The target is an AbrB/MazE/SpoVT family DNA-binding domain-containing protein from Euryarchaeota.

Target sequence: MEKQLKVRKNSTVEDGAVRLSTKLLEELGISAGDMIEVVNSHISKKMRVEELDWMSKKEIELNENEIKNLETKEKAYLTIRL

Starting antibody Fv, numbered sequentially along each chain: VH: QVQLKESGPGLVAPSQSLSITCTVSGFSLTSYSINWVRQPPGKGLEWLGMIWASGSTRYNSALKSRLSISKDNSKSQVFLKMNSLHTDDTARYYCARYDADFKIYWGQGTTLTVSS VL: DIQMTQSPASLSASVGETVTITCRASGNIEEYLAWYQQKQGKSPQLLVYYASNLADGVPSRFSGSGSGTQYSLKINSLQPEDFGSYYCQHLDYKTRTFGGGTKLEIK

In silico complex, binder last:
Amino acid sequence: MEKQLKVRKNSTVEDGAVRLSTKLLEELGISAGDMIEVVNSHISKKMRVEELDWMSKKEIELNENEIKNLETKEKAYLTIRL
Amino acid sequence: QVQLKESGPGLVAPSQSLSITCTVSGFSLTSYSINWVRQPPGKGLEWLGMIWASGSTRYNSALKSRLSISKDNSKSQVFLKMNSLHTDDTARYYCARYDADFKIYWGQGTTLTVSS
Amino acid sequence: DIQMTQSPASLSASVGETVTITCRASGNIEEYLAWYQQKQGKSPQLLVYYASNLADGVPSRFSGSGSGTQYSLKINSLQPEDFGSYYCQHLDYKTRTFGGGTKLEIK
Repeated sequence: MEKQLKVRKNSTVEDGAVRLSTKLLEELGISAGDMIEVVNSHISKKMRVEELDWMSKKEIELNENEIKNLETKEKAYLTIRL
Repeated sequence: QVQLKESGPGLVAPSQSLSITCTVSGFSLTSYSINWVRQPPGKGLEWLGMIWASGSTRYNSALKSRLSISKDNSKSQVFLKMNSLHTDDTARYYCARYDADFKIYWGQGTTLTVSS
Repeated sequence: DIQMTQSPASLSASVGETVTITCRASGNIEEYLAWYQQKQGKSPQLLVYYASNLADGVPSRFSGSGSGTQYSLKINSLQPEDFGSYYCQHLDYKTRTFGGGTKLEIK
């Protein structure tokens, strides 16, 4: 299963993690702490899921380091694979 | 439909403990978090803490030593416990589900009076 | 915890005026800030999320702005129904903090 999500920077997200809405986690059948594949073009990285209840269901949050590692930017899109 | 309802003792003496129950319907506590907020009469809103779907808790640092939040997923209930009550703890207490896409579902609130 | 300093604590204005309410955060909150309106006896209602986005159904006379540590709510062309209290709130994973509130009275 794949989902495209818009990048939002959040400095409180830990290195190696992405933050997804609790509602999206429920829809995908995954939980905080699970590992998922995050993809930008040909770059792929397995990342730990953090949850947040109050955010856009269509966004993915990452810190600045992970934005750089995935060679992406705010408002660009990333793909998650389960 | 999503609903939250608080229930509590109404009146409590100083130094005693508070227990307020938030009963939810229309969703599962295994999937959603619950926040607690209070408002003293004529004063502002104060966030107390929250419990995540996983059961992990977070607290307002100023109140953390006196607060405990827990839940019973099977009964659809979340519990707010506060020890060592002061008259300053007199307030309306709300539970709320903050949700994706910036929706917030509030309970009606329940009033606690701390008085001799 | 992030502290939120909201000003003014109270404000009186006439219908048709423009008013501005401000919140200052004790650290950079990266626009993770909401504004609420609360009518007496009611639960708070969301006006603005992510510092500047209007919630559904909120009249366009409301606008939020700011970044870093400084944030504002502006109400253009004040209407009688805008009477009530206003709160900012910083929200993140660990803690959430309301500003002290602003009571808006319409002359």

All structures and binding changes here are computational predictions, unconfirmed by measurement.

Candidate 1. Does heavy-chain S33→G/W52→L/D101→E with light-chain E30→D improve complementarity with the target?

Prediction: No, modelled binding worsens greatly. Heavy-chain G33 lacks the hydroxyl that hydrogen-bonds to target D53, and heavy-chain L52 covers only E51 of target E51–D53. Heavy-chain E101 trades hydrogen bonds to the target backbone for contact with target K23 and K57, while the shorter light-chain D30 loses target S11. The losses may add up, and the starting design remains the current lead.

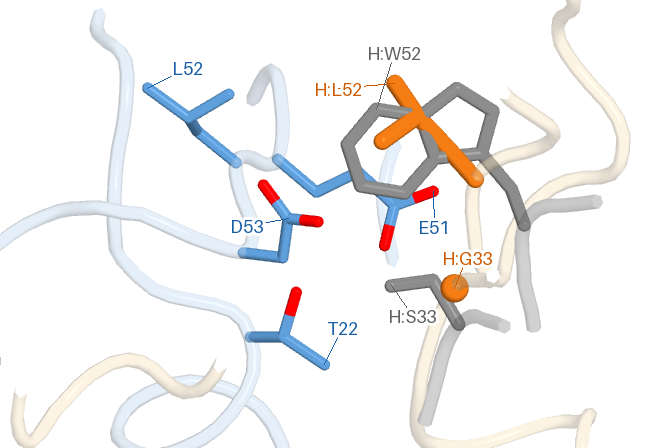
Heavy-chain S33→G/W52→L near target E51, L52 and D53, with old side chains gray, new ones orange and target residues blue. Only one of the repeated predictions is pictured each time, with dashes for its possible hydrogen bonds; only those that persist from model to model count as bonds in the text.

Candidate 2. Would heavy-chain S33→A/D99→W/A100→Y with light-chain E30→G disrupt binding?

Prediction: Yes, severe disruption is expected. In heavy-chain CDR3, Y100 reaches target K57, but W99 cannot keep the salt bridge to target K23. Heavy-chain A33 and light-chain G30 give up hydrogen bonds to target D53 and S11. Added bulk seems a poor substitute for these polar partners.

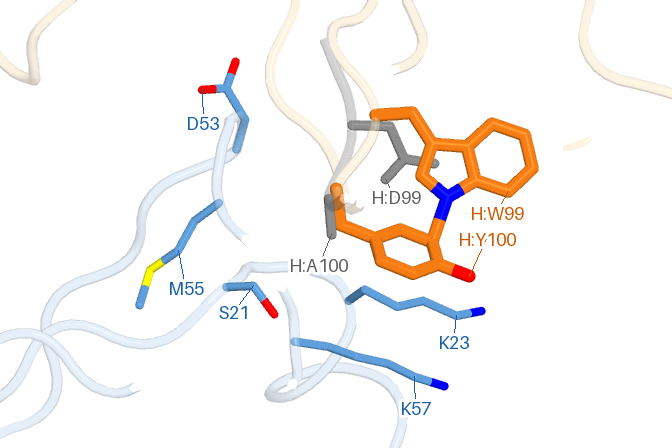
Heavy-chain D99→W/A100→Y near target K23, D53 and K57.

Candidate 3. Is heavy-chain S33→Q/F102→Y/I104→T with light-chain Y93→L an upgrade or a downgrade?

Prediction: A large computed downgrade. In the current lead, heavy-chain S33 meets target D53, heavy-chain F102 lies along target W54–S56, and light-chain Y93 rests against target R19. The mutant cannot be placed reliably on the target, so its contacts offer no explanation.

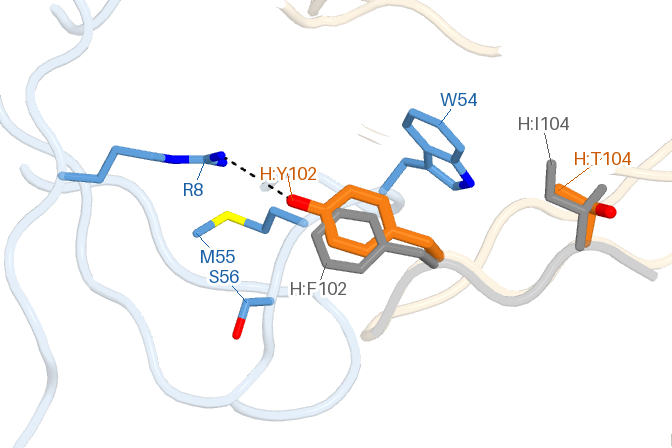
Heavy-chain F102→Y/I104→T with target W54, M55 and S56.

Candidate 4. Is heavy-chain W52→L/A100→S a neutral change for binding?

Prediction: Yes, roughly neutral in the model. Heavy-chain L52 retains only target E51, which gains a hydrogen bond from the heavy-chain S54 backbone. Heavy-chain S100 loses target K23 but preserves the backbone pairing with target D53, which needs no particular side-chain group. The exchanges may balance, and neither mutation is adopted here.

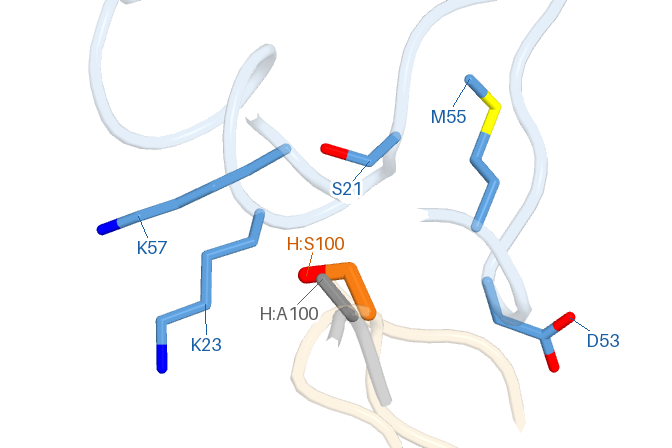
Heavy-chain A100→S near target K23 and D53.

Candidate 5. What binding outcome is expected for heavy-chain Y32→H with light-chain L91→G, relative to the current lead?

Prediction: Likely much impaired. Heavy-chain H32 still hydrogen-bonds to target E26, though with less packing. Light-chain G91 removes a hydrophobic side chain from beside target W54, which now meets light-chain Y36 and Q89. Heavy-chain N35 also releases target D53, suggesting that this target loop sits differently.

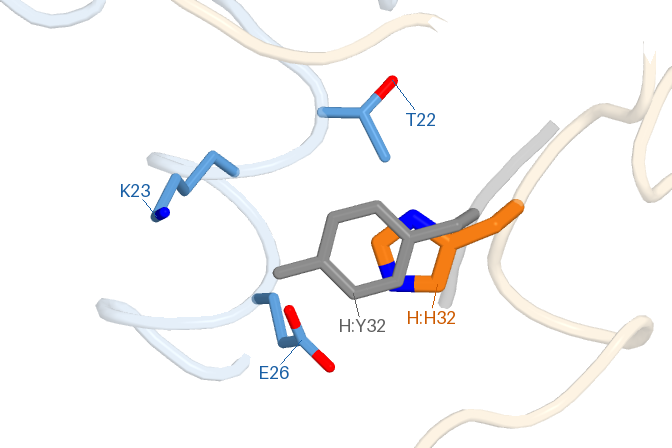
Heavy-chain Y32→H near target K23 and E26.

Candidate 6. Does heavy-chain K103→N with light-chain E30→L improve the fit at the interface?

Prediction: No, predicted binding is far worse. Heavy-chain position 103 only grazes target W54 either way. Light-chain L30 makes a backbone hydrogen bond to target R8, but its nonpolar side chain cannot replace glutamate's bonds to target S11. That is the most visible loss, although the mutations are not tested separately.

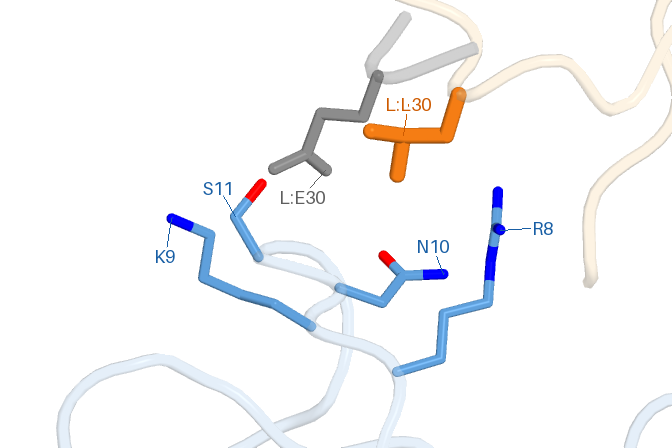
Light-chain E30→L beside target R8, K9, N10 and S11.

Candidate 7. Would heavy-chain W52→L/D101→E disrupt binding?

Prediction: No, modelled binding looks undisturbed, and the current lead stays. Heavy-chain L52 again holds target E51, while heavy-chain E101 keeps a bond to the target K57 backbone but loses target M55. The salt bridge from heavy-chain D99 to target K23 also disappears. Since this pair is tolerated, candidate 1's decline points to heavy-chain S33→G, light-chain E30→D or both.

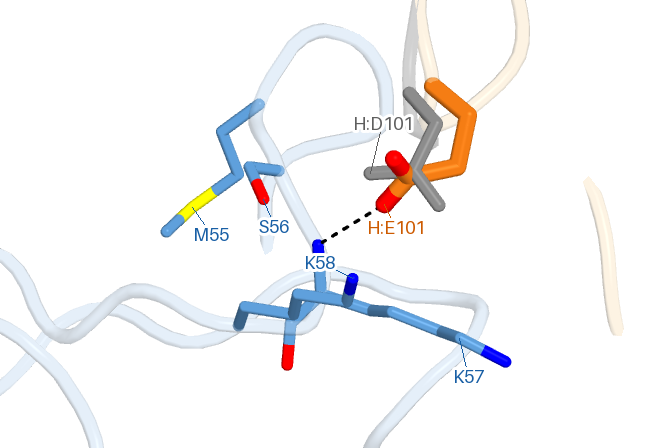
Heavy-chain D101→E beside target M55, S56 and K57.

Candidate 8. For binding, is heavy-chain Y32→D with light-chain Y93→F an upgrade or a downgrade?

Prediction: Neither; a computed sideways move, which is not kept. Light-chain F93 preserves ring contact with target R19, suggesting the hydroxyl is dispensable. Heavy-chain D32 replaces a hydrogen bond to target E26 with a nearby like charge. That would normally be unfavorable, so this contact may contribute little.

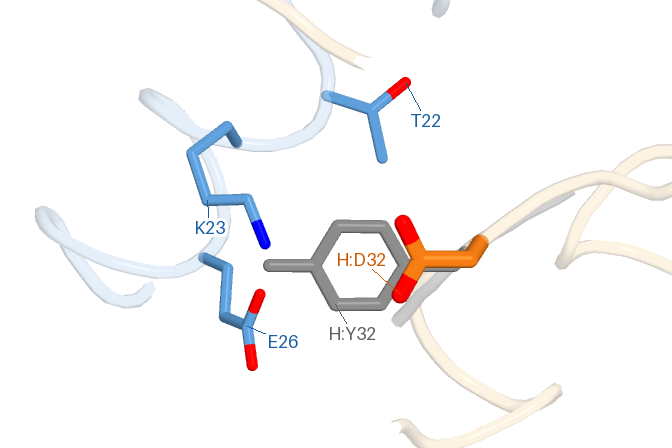
Heavy-chain Y32→D near target K23 and E26.

Candidate 9. Is heavy-chain Y98→A/D99→E with light-chain E30→Y/D92→E neutral as far as binding goes?

Prediction: No, it is predicted to be detrimental. Light-chain Y30 maintains hydrogen bonding to target S11, and light-chain E92 remains marginal. Heavy-chain A98 still meets target W54 but offers less surface, and heavy-chain E99 loses the salt bridge to target K23. These losses may outweigh a new bridge from light-chain E31 to target R8.

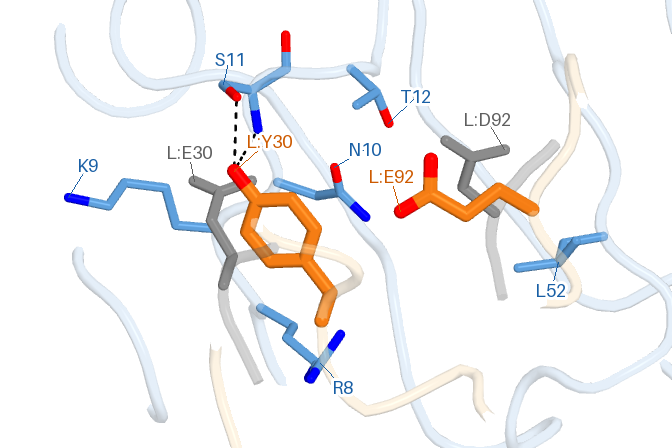
Light-chain E30→Y/D92→E near target R8, N10, S11 and T12.

Candidate 10. How is heavy-chain S33→D/N35→L/D101→E with light-chain D92→F expected to bind compared with the current lead?

Prediction: Likely far more weakly. No dependable bound arrangement emerges, so any explanation is tentative. Heavy-chain S33 and N35 ordinarily hydrogen-bond to target D53, and an acid and a hydrocarbon would be poor partners for that carboxylate.

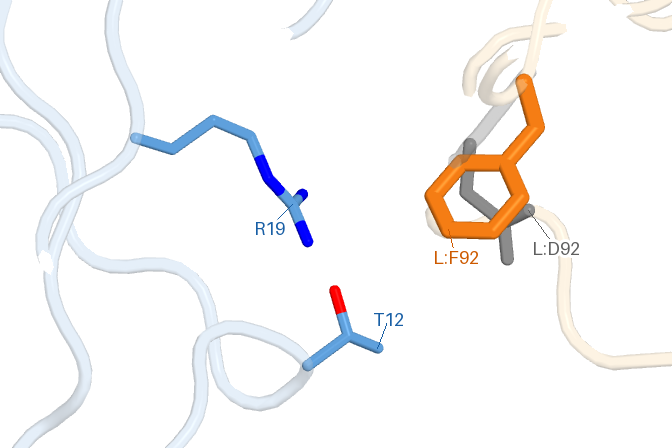
Light-chain D92→F with target T12 and R19.

Candidate 11. Does heavy-chain W52→L/A100→S/D101→E with light-chain Y93→L improve complementarity?

Prediction: Yes, modelled binding improves, and this becomes the current lead. Light-chain L93 keeps target R19 and adds hydrophobic contact with target L52. Heavy-chain L52 and S100 hold target E51 and D53, while heavy-chain E101 has no lasting partner. Elsewhere, the heavy-chain A53 backbone bonds to target E51, light-chain E30 forms a salt bridge with target K9, and heavy-chain Y32 leaves target E26. The heavy-chain mutations are neutral in candidates 4 and 7, but the gain could require all four changes together.

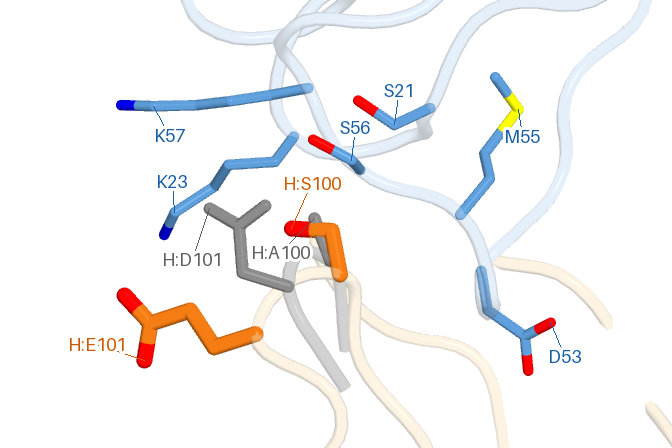
Heavy-chain A100→S/D101→E near target K23, D53, M55 and K57.

Candidate 12. Would heavy-chain K103→R with light-chain Y32→H disrupt binding?

Prediction: No, it enhances predicted binding, and both mutations join the current lead. Heavy-chain R103, like lysine, only brushes target W54. Light-chain H32 stays against target R8 and N10 and keeps the hydrogen bond to target E61, exchanging bonds to target R8 and K9 for one to N10. The smaller polar ring may suit this patch, though neither mutation is isolated.

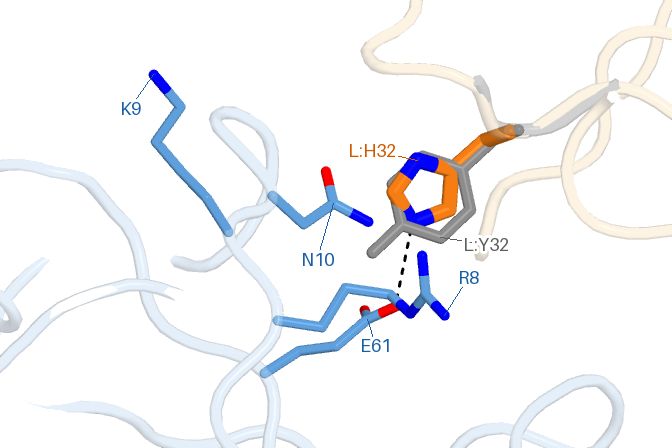
Light-chain Y32→H among target R8, K9, N10 and E61.

Candidate 13. Is heavy-chain F102→G/I104→L an upgrade or a downgrade?

Prediction: A steep downgrade in the model. In the current lead both CDR3 residues press against target W54, and the phenylalanine also covers target M55 and S56. Neither replacement maintains contact, which probably leaves the target tryptophan less well enclosed.

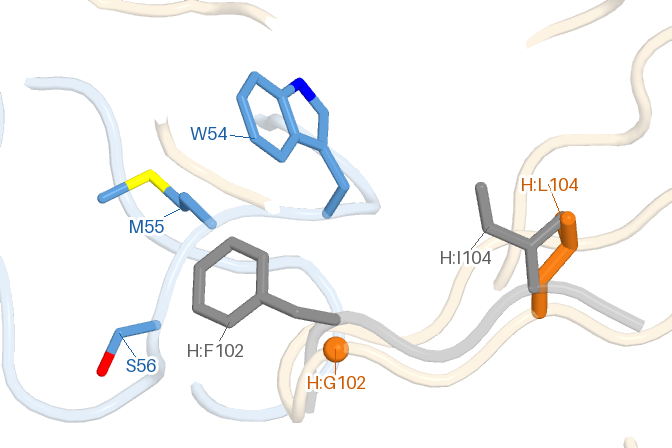
Heavy-chain F102→G/I104→L beside target W54, M55 and S56.

Candidate 14. Is heavy-chain S54→F/Y98→W with light-chain Y50→N/L93→F a neutral change?

Prediction: No, it is expected to be strongly detrimental. Heavy-chain F54 spreads onto target L25, S31 and A32 but lacks the hydroxyl that bonds to target E51. Heavy-chain W98 retains target W54. Light-chain N50 swaps packing against target R8 for a hydrogen bond, and light-chain F93 loses target L52. The added surface apparently fails to compensate.

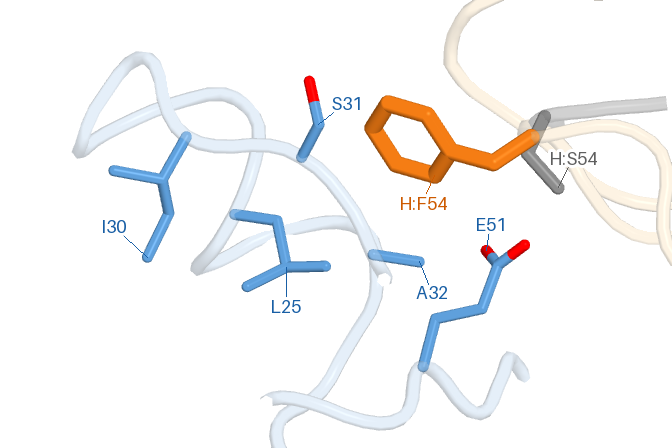
Heavy-chain S54→F near target L25, S31, A32 and E51.

Candidate 15. What is the expected binding outcome of heavy-chain L52→Y with light-chain Y50→T?

Prediction: Likely severely impaired relative to the current lead. Heavy-chain Y52 restores aromatic coverage of target E51–D53, but light-chain T50 hardly reaches target R8, and light-chain E30 loses its bridge to target K9. As in candidate 14, removing the ring beside the arginine may be costly.

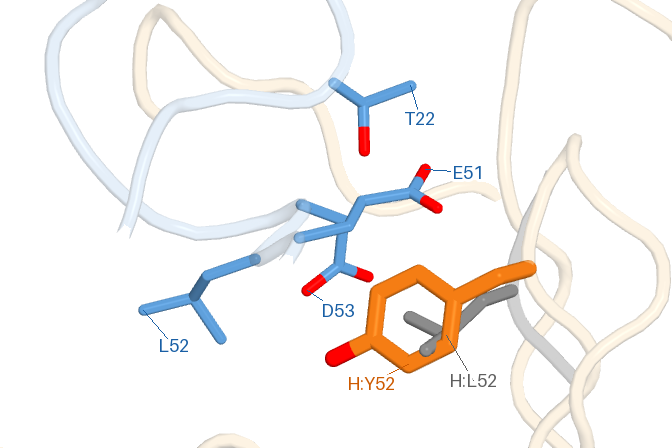
Heavy-chain L52→Y near target E51, L52 and D53.

Candidate 16. Does heavy-chain N35→H/D99→K make the interface more complementary?

Prediction: No, computed binding worsens sharply. Heavy-chain H35 still hydrogen-bonds to target D53, and heavy-chain position 99 remains at the fringe of target D53 and W54. The contacts do not explain this result; crowding by histidine or the charge reversal are only possibilities.

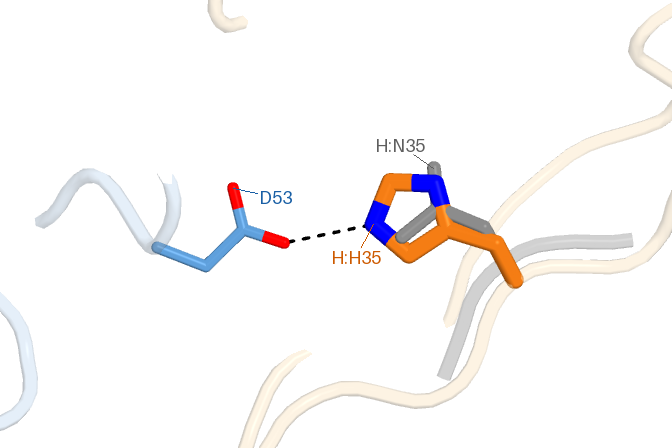
Heavy-chain N35→H beside target D53.

Candidate 17. Would heavy-chain F102→I with light-chain L91→V disrupt binding?

Prediction: Yes, modelled binding is badly disrupted. Both replacements still touch target W54, but heavy-chain I102 loses target S56, and light-chain H32 no longer lies against target R8. Hydrophobicity alone seems insufficient, as these smaller, beta-branched side chains may fit less closely.

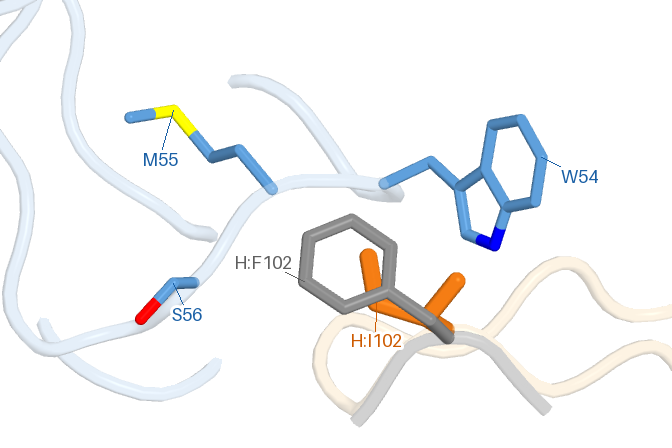
Heavy-chain F102→I beside target W54, M55 and S56.

Candidate 18. Is heavy-chain S31→W with light-chain Y50→F/D92→L/L93→Y an upgrade or a downgrade?

Prediction: A large predicted downgrade. In the current lead, light-chain D92 forms a salt bridge with target R19 and hydrogen-bonds to target N10 and T12; of these bonds, leucine manages only a backbone link to N10. Heavy-chain W31 exchanges a hydrogen bond to target E26 for packing, while light-chain F50 and Y93 keep their partners. Lost polar pairing is a plausible cause.

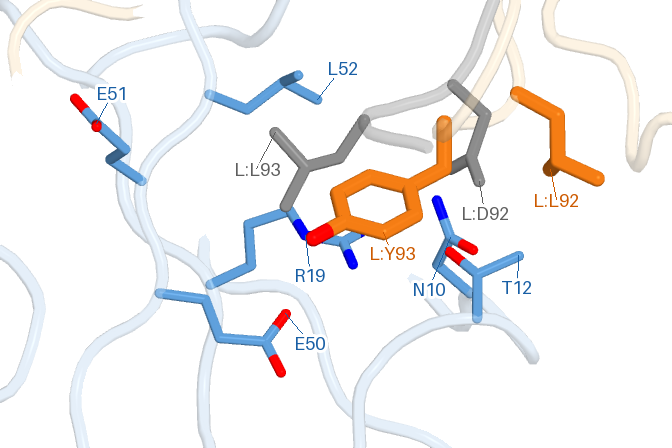
Light-chain D92→L/L93→Y near target N10, T12, R19 and L52.

The best design overall is candidate 12, which carries heavy-chain W52→L/A100→S/D101→E/K103→R and light-chain Y32→H/Y93→L. It has a confidently modelled interface and is predicted to bind far better than the start.

Final sequence: VH: QVQLKESGPGLVAPSQSLSITCTVSGFSLTSYSINWVRQPPGKGLEWLGMILASGSTRYNSALKSRLSISKDNSKSQVFLKMNSLHTDDTARYYCARYDSEFRIYWGQGTTLTVSS VL: DIQMTQSPASLSASVGETVTITCRASGNIEEHLAWYQQKQGKSPQLLVYYASNLADGVPSRFSGSGSGTQYSLKINSLQPEDFGSYYCQHLDLKTRTFGGGTKLEIK

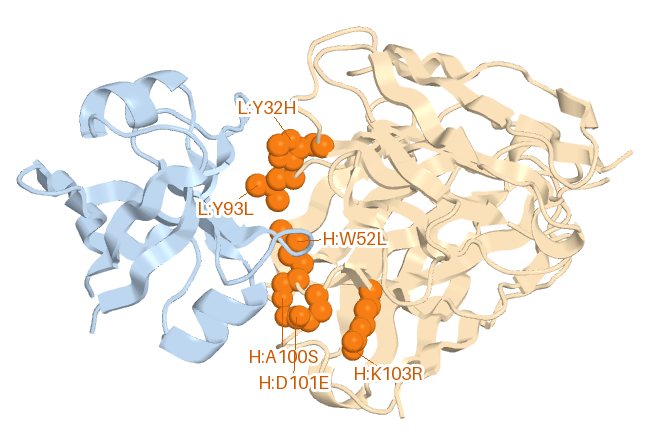
The whole final complex, with the target pale blue, the binder pale orange and side chains that differ from the start as orange spheres.

The predictions favor a binder built around target D53 and W54. The aspartate takes small hydrogen-bond donors at heavy-chain S33 and N35, backbone pairing at heavy-chain S100 and a positive charge at light-chain R96. The tryptophan takes a close aromatic and aliphatic enclosure from heavy-chain Y98, F102 and I104 and light-chain L46, Y49 and L91.

Along target R8–T12, the favored light-chain residues are the acids E30 and D92, a compact polar ring at H32 and an aromatic ring at Y50. Light-chain L93 spans target R19 and L52, while heavy-chain L52, A53 and S54 supply packing and hydrogen bonds to target E51.

The predictions argue against shrinking the side chains around target W54, replacing heavy-chain S33, N35 or D99 or light-chain E30 or Y50, and trading polar partners for hydrophobic bulk. Because every candidate combines mutations, these preferences for individual positions remain inferences.